# Antibody Fv variants against reactive intermediate/imine deaminase

Target, reactive intermediate/imine deaminase: MDKQGIELPGAAKYGPYSAGVQSNGMFWLSGQIAVEFDDVKSQTQGALDKIDSLLKAANLSRDNICFAQILLADIDDFASMNEVYGSWIDSAEIKPARAAFAAAALPAGALVEIVVQGTR

Starting Fv, numbered sequentially along each chain: VH: EVQLVQSGAEVKKPGSSVKVSCKASGGHFSFDIFSWVRQAPGQGLEWMGGILPILDLTNYAQKFQGRVTITADESTSTAYMELSSLRSEDTAVYYCARYYKTEKGDNSASWGQGTLVTVSS VL: NFMLTQPHSVSESPGKTVTISCTRSSGDIDRAKLYWYQQRPGSAPTTVIYRGTKRASGVPDRFSGSIDSSSNSASLTISGLKTEDEADYYCQSPGDEQLAPVFGGGTKLTVL

Predicted starting complex, target first:
């Protein structure tokens, strides 16, 4: 299967990268942030909602996620992030593998960025 | 600590283009959102488009789609807005705004001084 | 996308207190970033409040921001009104689309 982009219909124009890519039953989504929200719990939920939208655009679901990377501006936010992430992924038959760590900086002053990849 | 300095006023003929610059100082230029907002005489604030340089991510208001181009030059810490096919109703003050992280880690906003663009025959 | 609705104008006497409202049509205002800008005549906007309640550097403590979840609204309150407070005031939140802010229509404050 040829490599295909995953896009939402909408106004934002991405630079030298795609919102998501799929090939041979696998997919990779660009990191999602939700800086429209003020706190880390709301930003976590917003980023996860954007991931849901991209998955739906590719006829995928949370069950297809194999790996999640969670980047935090402050590692002390881990418990708050994890409460929201946990509720979100609870419906999955098999939870993804995961890495969580603090980054030196995140785009647009984000408190959290979430990167997922997986397979059909 | 952050400052935005815009290029000077311009007088343009209908049908031409204008390119306004917004030089940023302080902070981490590439990680901040830069927004272009105009204000016609006696009117409110009207968003035109924005850029997040680290992601090379742009978005434009539908009204300006096809006429506006927003870019950033990381080497000079300068954002640009170019508006083409100018009309008399494009006469306005053009502002850049920067959404940035304060030294306390909170997100805030700063505005350039504005650039008056006058479109007249 | 949502709208931010402000009164067109408010007025009050020097030394008194005025409150300017900003009502969000959909989505929870208390979960979103919210800014208040002051624009004096002939000048660029300046940030007065960020994160709904935080004063920007150099802003007098007689300016305060608050959020009311039950009415889905934000308020800018100015106590001890001075003639120099006469300006247009805008609220703004990030919109649903990336990079796209939503501005309120603006409120003209007159100090009588």
């Amino acid at each position: 299967m040829d490599k295909q982009g995953i896009e939402l219909p909408g106004a934002a124009k991405y630079g030298p990268y795609s919102a998501g890519v799929q090939s041979n039953g696998m997919f990779w989504l660009s990191g999602q942030i939700a800086v429209e929200f003020d706190d880390v719990k709301s930003q976590t939920q917003g980023a996860l909602d954007k991931i849901d939208s991209l998955l739906k655009a590719a006829n995928l679901s949370r069950d297809n996620i194999c790996f999640a990377q969670i980047l935090l501006a402050d590692i002390d936010d881990f418990a708050s992030m994890n409460e929201v992430y946990g509720s979100w992924i609870d419906s999955a038959e098999i939870k993804p593998a995961r890495a969580a760590f603090a980054a030196a900086a995140l785009p647009a002053g984000a408190l959290v960025e979430i990167v997922v990849q997986g397979t059909r | 600590e952050v400052q935005l300095v815009q290029s000077g006023a311009e007088v343009k003929k209908p049908g031409s283009s204008v390119k306004v610059s917004c030089k940023a100082s302080g902070g981490h230029f590439s990680f901040d959102i830069f927004s272009w907002v105009r204000q016609a005489p006696g009117q409110g604030l009207e968003w035109m488009g924005g850029i997040l340089p680290i992601l090379d991510l742009t978005n434009y208001a539908q009204k300006f789609q096809g006429r506006v181009t927003i870019t950033a030059d990381e080497s000079t810490s300068t954002a640009y807005m170019e508006l083409s096919s100018l009309r008399s109703e494009d006469t306005a003050v053009y502002y850049c705004a920067r959404y940035y992280k304060t030294e306390k880690g909170d997100n805030s906003a700063s505005w350039g001084q504005g650039t008056l663009v006058t479109v007249s025959s | 996308n949502f709208m931010l609705t402000q009164p067109h104008s408010v007025s009050e006497s020097p030394g008194k207190t005025v409150t300017i409202s900003c009502t969000r049509s959909s989505g929870d205002i208390d979960r979103a970033k919210l800014y208040w800008y002051q624009q004096r005549p002939g000048s660029a906007p300046t940030t007065v409040i960020y994160r709904g309640t935080k004063r920007a550097s150099g802003v007098p403590d007689r300016f305060s921001g608050s959020i009311d979840s039950s009415s889905n609204s934000a308020s800018l309150t100015i106590s001890g009104l001075k003639t120099e407070d006469e300006a247009d005031y805008y609220c703004q939140s990030p919109g649903d689309e990336q990079l796209a802010p939503v501005f309120g229509g603006g409120t003209k404050l007159t100090v009588l």

All structures and mutational effects described here are computed predictions, not experimental measurements.

## Round 1

Light-chain K33T is predicted to be harmful, so the starting Fv remains the working design. Lys33, in CDR-L1, lies against target Val35, Phe37 and Asp38 and hydrogen-bonds to the backbone of Val35 and Glu36. The threonine variant cannot be placed reliably on the target, perhaps because its short, branched side chain cannot span this loop.

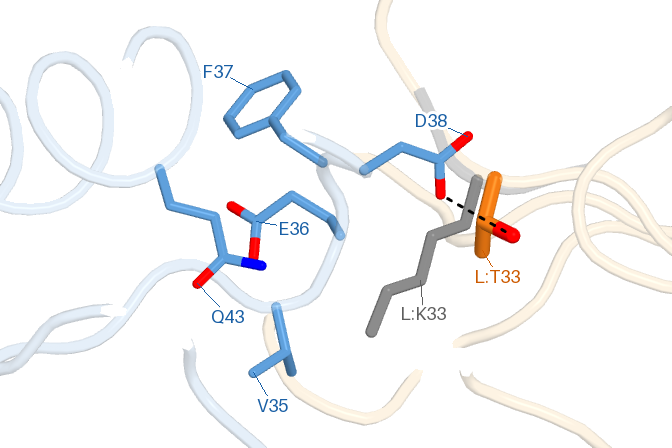
Light-chain K33T near target Val35 to Asp38, with the old side chain gray, the new one orange and target residues blue. Only one of the repeated predictions is pictured each time, with dashes for its possible hydrogen bonds; the description keeps to bonds found in a majority of the models.

## Round 2

Heavy-chain I33R is expected to hurt badly and is dropped. Ile33, in CDR-H1, rests on target Ala108, whereas arginine leaves the complex poorly defined. A long, charged side chain probably fits badly against this small nonpolar residue.

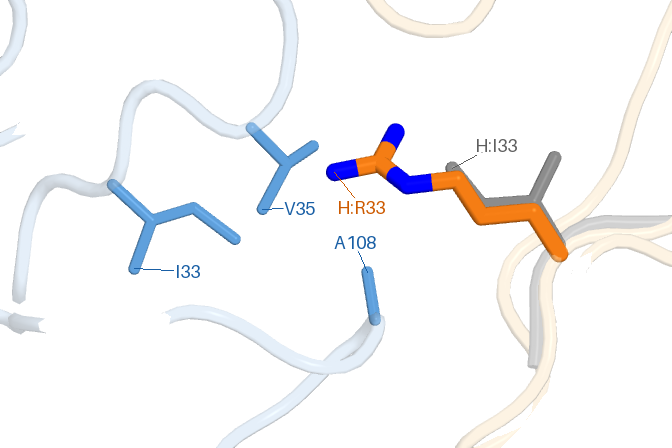
Heavy-chain I33R, laid onto the working design's pose, near target Ile33, Val35 and Ala108.

## Round 3

Heavy-chain I33V/L52I is predicted to be harmless, but offers no gain and is not kept. Both positions, in CDR-H1 and CDR-H2, still touch target Ala108, although heavy-chain Leu55 loses its packing against target Tyr17. The patch around the alanine seems to tolerate modest changes in aliphatic shape.

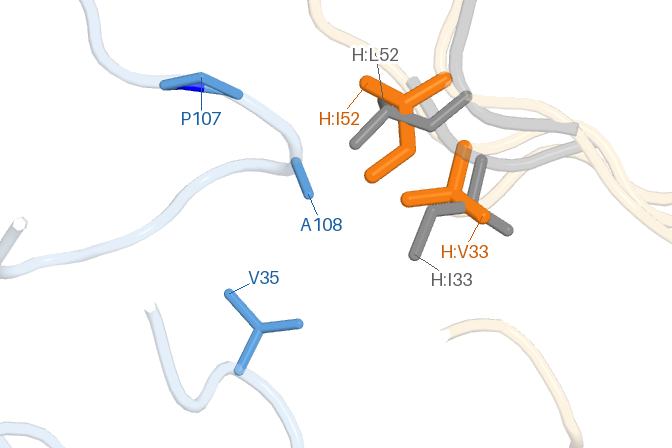
Heavy-chain I33V/L52I beside target Val35, Pro107 and Ala108.

## Round 4

Light-chain R31L/P94N is predicted to be very harmful and is discarded. Arg31, in CDR-L1, hydrogen-bonds to target Ser42 and the Asp38 backbone, while Pro94, in CDR-L3, meets target Glu36. The variant has no dependable binding geometry. Losing arginine's polar group or proline's rigidity could be responsible.

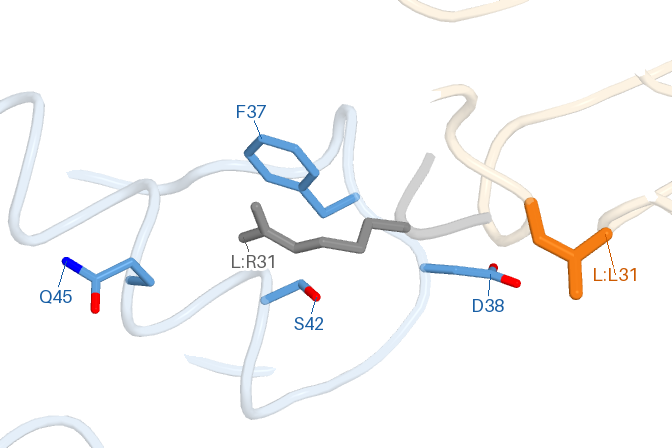
Light-chain R31L, laid onto the working design's pose, near target Phe37, Asp38 and Ser42.

## Round 5

Heavy-chain L52K/L55M is expected to hurt severely and is rejected. In CDR-H2, Leu52 covers target Ala108, and Leu55 sits against target Tyr17 and Pro107. The variant's placement is uncertain. Burying a lysine charge is a plausible cause, but neither mutation is tested alone.

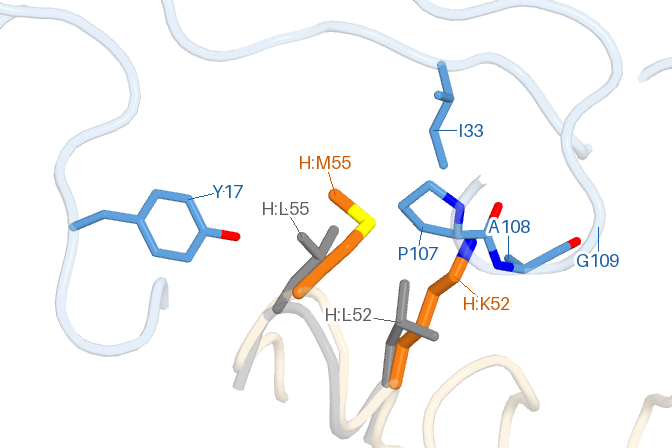
Heavy-chain L52K/L55M, laid onto the working design's pose, near target Tyr17, Pro107 and Ala108.

## Round 6

Heavy-chain N107Q with light-chain G95N is predicted to do substantial harm, and neither is kept. Asn107, in CDR-H3, only grazes target Ala108 and Gly109, as Gly95, in CDR-L3, does target Glu36. These faint contacts do not explain why no reliable complex emerges.

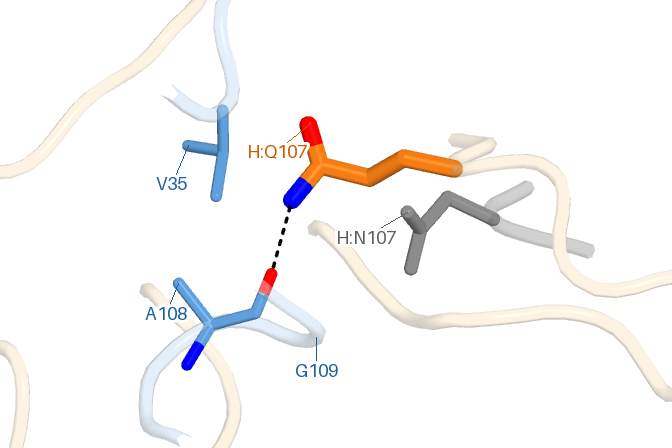
Heavy-chain N107Q beside target Val35, Ala108 and Gly109.

## Round 7

Heavy-chain L55Y is expected neither to help nor to hurt, so leucine stays. Tyrosine preserves the packing against target Tyr17 and Pro107 and hydrogen-bonds to target Gly15 and Glu113 instead of Tyr17. Heavy-chain Asn59 meanwhile loses its bond to target Ala12, so gains and losses may cancel.

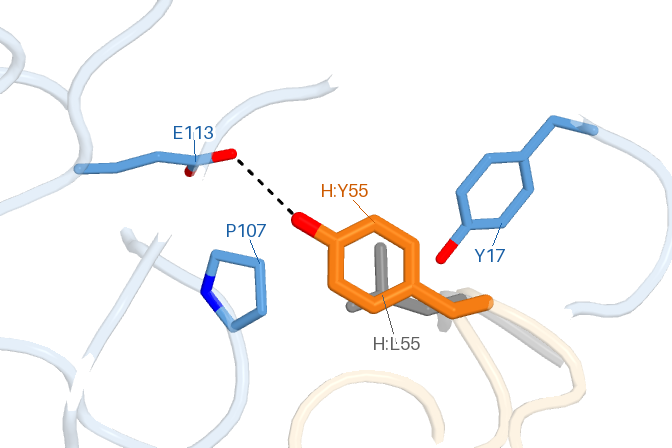
Heavy-chain L55Y beside target Tyr17, Pro107 and Glu113.

## Round 8

Heavy-chain N59W with light-chain G95R is predicted to be strongly harmful and is set aside. Asn59, in CDR-H2, fits against target Ala11 and Ala12 and hydrogen-bonds to the latter's backbone, while Gly95 skims target Glu36. The variant's contacts cannot be assigned with confidence, though either larger residue might crowd the interface.

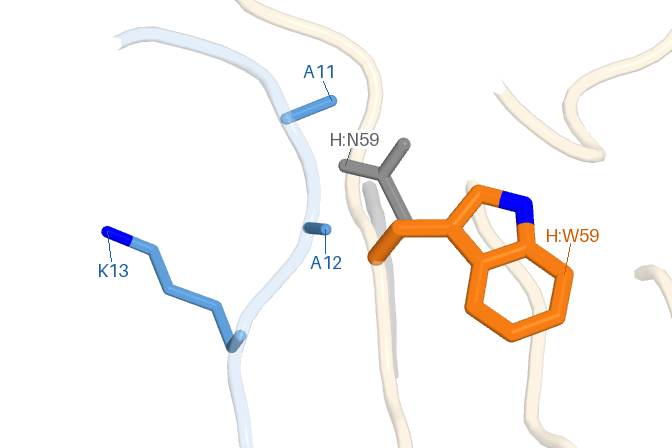
Heavy-chain N59W beside target Ala11, Ala12 and Lys13.

## Round 9

Combining heavy-chain N59Y with light-chain R31T is expected to hurt greatly, leaving the working design unchanged. The mutations replace the hydrogen-bond partners of target Ala12 and Ser42, respectively, and no convincing pose results. Either loss could matter.

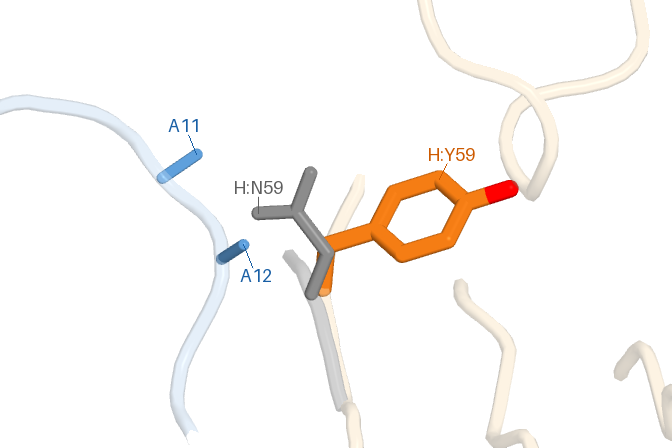
Heavy-chain N59Y beside target Ala11 and Ala12.

## Round 10

Heavy-chain F31G with light-chain K33T is predicted to be very harmful and is dropped. Phe31, in CDR-H1, covers target Ala105, Leu106 and Pro107, and glycine has no side chain to do so. The variant's orientation is unresolved. Since K33T alone costs less, removing the phenylalanine probably adds to the damage.

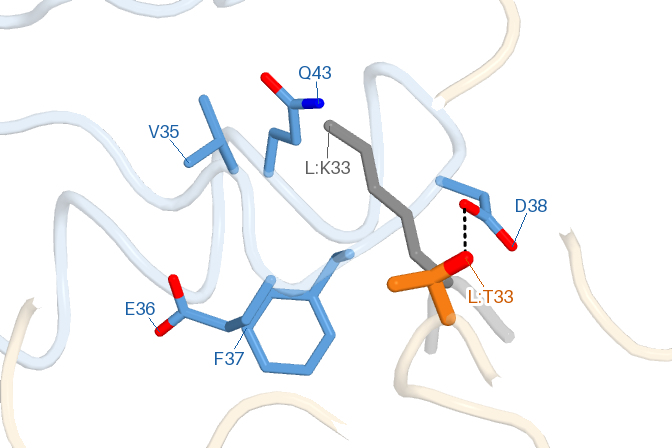
Light-chain K33T beside target Val35 to Asp38 and Gln43.

## Round 11

Heavy-chain F31M is predicted to make little difference and is not adopted. Methionine covers the same target residues and retains the backbone bond to target Ala108, suggesting that hydrophobic bulk suffices without a ring. Elsewhere, heavy-chain Asn107 gains a hydrogen bond to target Ala108, and heavy-chain Leu55 loses its bond to target Tyr17.

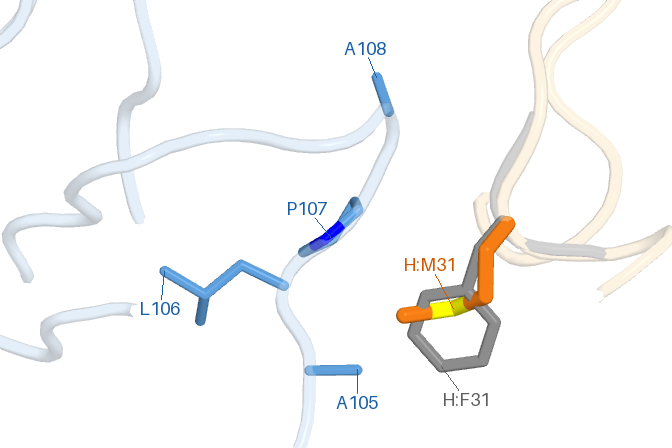
Heavy-chain F31M beside target Ala105 to Ala108.

## Round 12

Light-chain K33D/R51N is expected to hurt severely and is rejected. Lys33 lies along the target loop bearing Glu36 and Asp38, and Arg51, in CDR-L2, forms a salt bridge with that aspartate. No trustworthy complex is obtained for the variant. Shorter reach, repulsion from the acidic loop and loss of the salt bridge could each contribute.

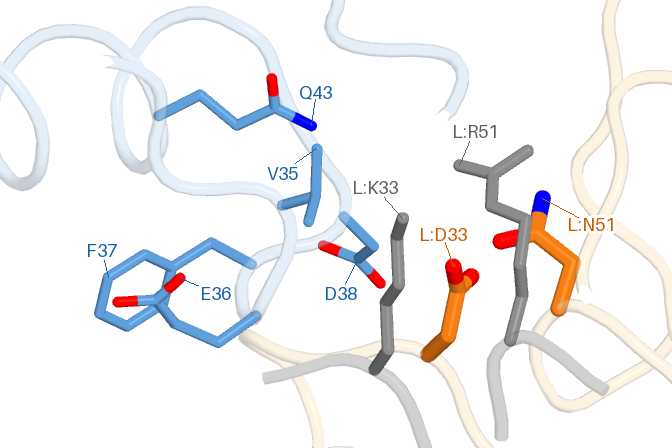
Light-chain K33D/R51N beside target Val35 to Asp38 and Gln43.

## Round 13

Heavy-chain N59Y with light-chain R31L is predicted to be highly harmful and is discarded. As in round 9, the partners of target Ala12 and Ser42 change together and the pose becomes uncertain. The pair fares poorly with either leucine or threonine at light-chain position 31, but each site's share remains unknown.

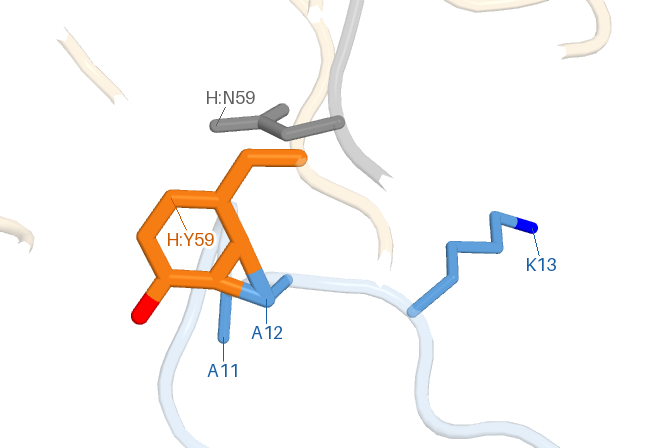
Heavy-chain N59Y beside target Ala11, Ala12 and Lys13.

## Round 14

Light-chain A32Y is expected to help and enters the working design. Ala32, in CDR-L1, scarcely reaches target Glu36, Phe37 and Asp38, whereas tyrosine packs against Glu36 and Phe37. Its broad aromatic ring probably fills space that alanine's methyl group leaves open, extending the interface along a loop that its neighbors already hold.

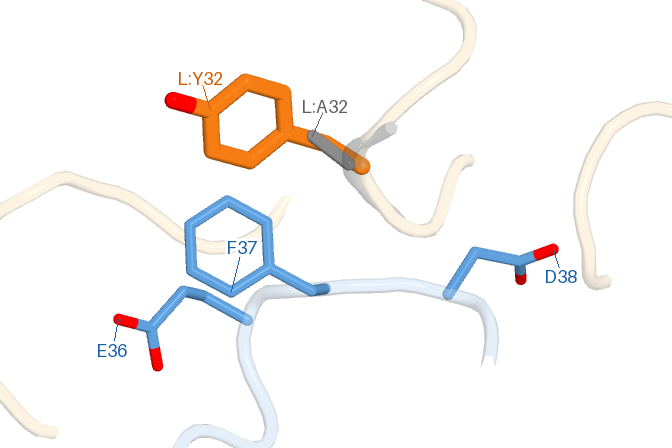
Light-chain A32Y beside target Glu36, Phe37 and Asp38.

## Round 15

Heavy-chain H28R with light-chain D30G is predicted to be helpful, and both are carried forward. His28, in CDR-H1, has no persistent target contact, and arginine only brushes target Ala104 and Ala105. Light-chain position 30 makes no steady contact before or after. The contacts do not explain the gain, although a less negative Fv might better suit the target's acidic loop.

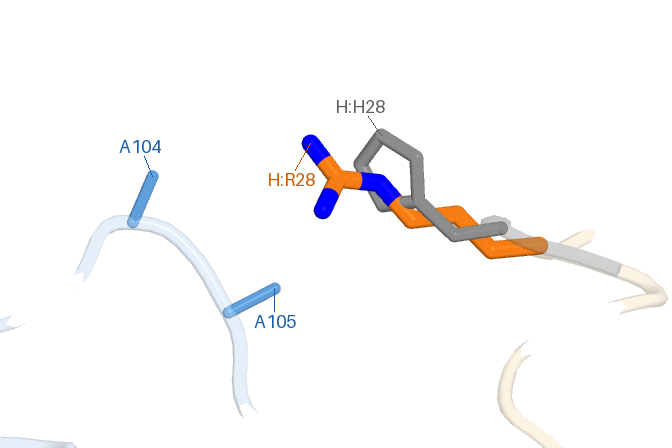
Heavy-chain H28R beside target Ala104 and Ala105.

## Round 16

Light-chain K33W/Q98P is expected to help, and the pair joins the working design. Trp33 keeps lysine's hydrogen bonds to target Val35 and Glu36, adds a bond to the Phe37 backbone, and lies across Glu36, Phe37 and Asp38. In CDR-L3, Gln98 only skims target Ala12 and Tyr14 at this stage, whereas proline settles against Ala12. Light-chain Arg51 also gains a bond to the target Asp38 backbone. Neither mutation can be credited alone, but position 33 apparently does not require a positive charge.

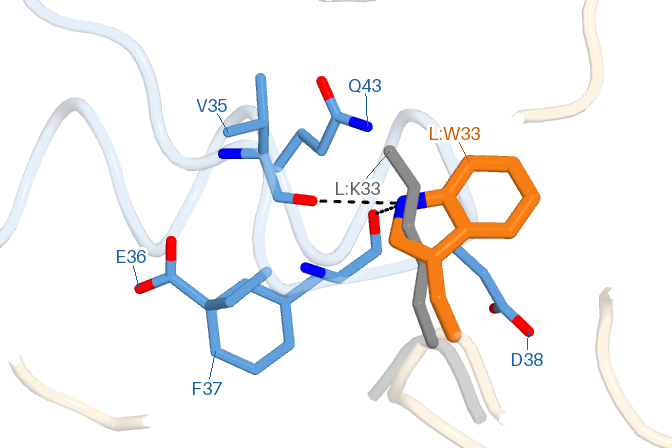
Light-chain K33W beside target Val35 to Asp38 and Gln43.

## Round 17

Light-chain G30K is predicted to be neutral, so glycine stays. In the working design, Gly30 now lightly touches target Asp38, and lysine does no more. Despite the opposite charges, no salt bridge appears.

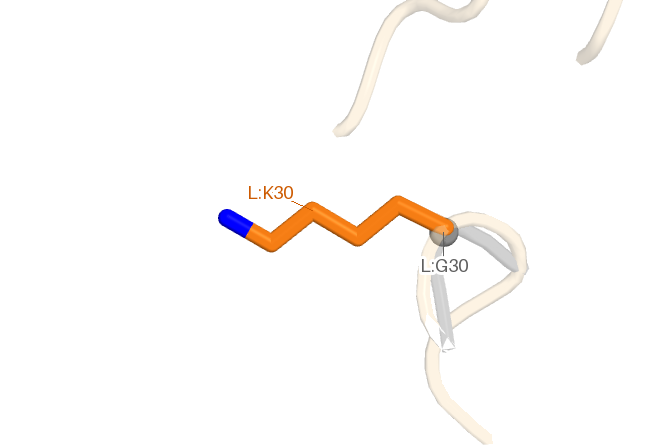
Light-chain G30K, with no target residue close enough to be drawn.

## Final design

The best design combines heavy-chain H28R with light-chain D30G/A32Y/K33W/Q98P. It is predicted to be far better than the starting Fv, and its interface is modelled with confidence.

Final sequence: VH: EVQLVQSGAEVKKPGSSVKVSCKASGGRFSFDIFSWVRQAPGQGLEWMGGILPILDLTNYAQKFQGRVTITADESTSTAYMELSSLRSEDTAVYYCARYYKTEKGDNSASWGQGTLVTVSS VL: NFMLTQPHSVSESPGKTVTISCTRSSGDIGRYWLYWYQQRPGSAPTTVIYRGTKRASGVPDRFSGSIDSSSNSASLTISGLKTEDEADYYCQSPGDEPLAPVFGGGTKLTVL

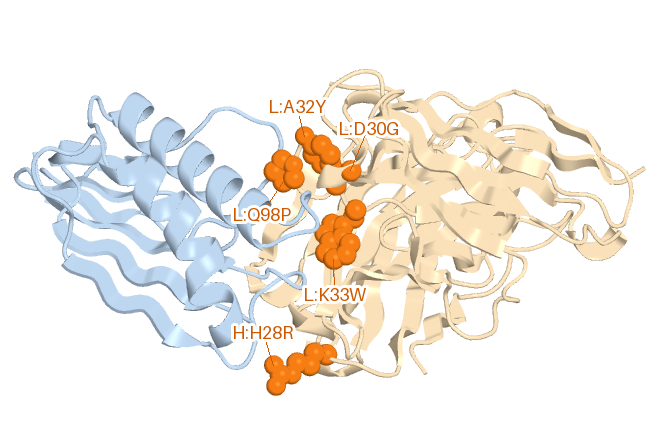
The whole final complex, with the target pale blue, the Fv pale orange and side chains that differ from the start as orange spheres.

## What the predictions favor

Along target Val35 to Asp38, the predictions favor large side chains that combine packing with hydrogen bonds to the backbone. Light-chain Tyr32 and Trp33 supply aromatic surface, Arg51 pairs with target Asp38, and Arg31 reaches target Ser42.

Around target Ala105 to Ala108, they favor hydrophobic heavy-chain residues: phenylalanine or methionine at 31, aliphatic side chains at 33 and 52, and leucine or tyrosine at 55. Along target Ala12 to Gly15, the best design uses CDR-H2 backbone hydrogen bonds, the compact, polar heavy-chain Asn59 and packing from light-chain Pro98.

The clearest things to avoid are arginine at heavy-chain 33 and threonine at light-chain 33. Paired mutations also argue, less directly, against glycine at heavy-chain 31, lysine at 52, aromatics at 59 and glutamine at 107, and against aspartate at light-chain 33 or replacing light-chain Arg31, Arg51, Pro94 or Gly95.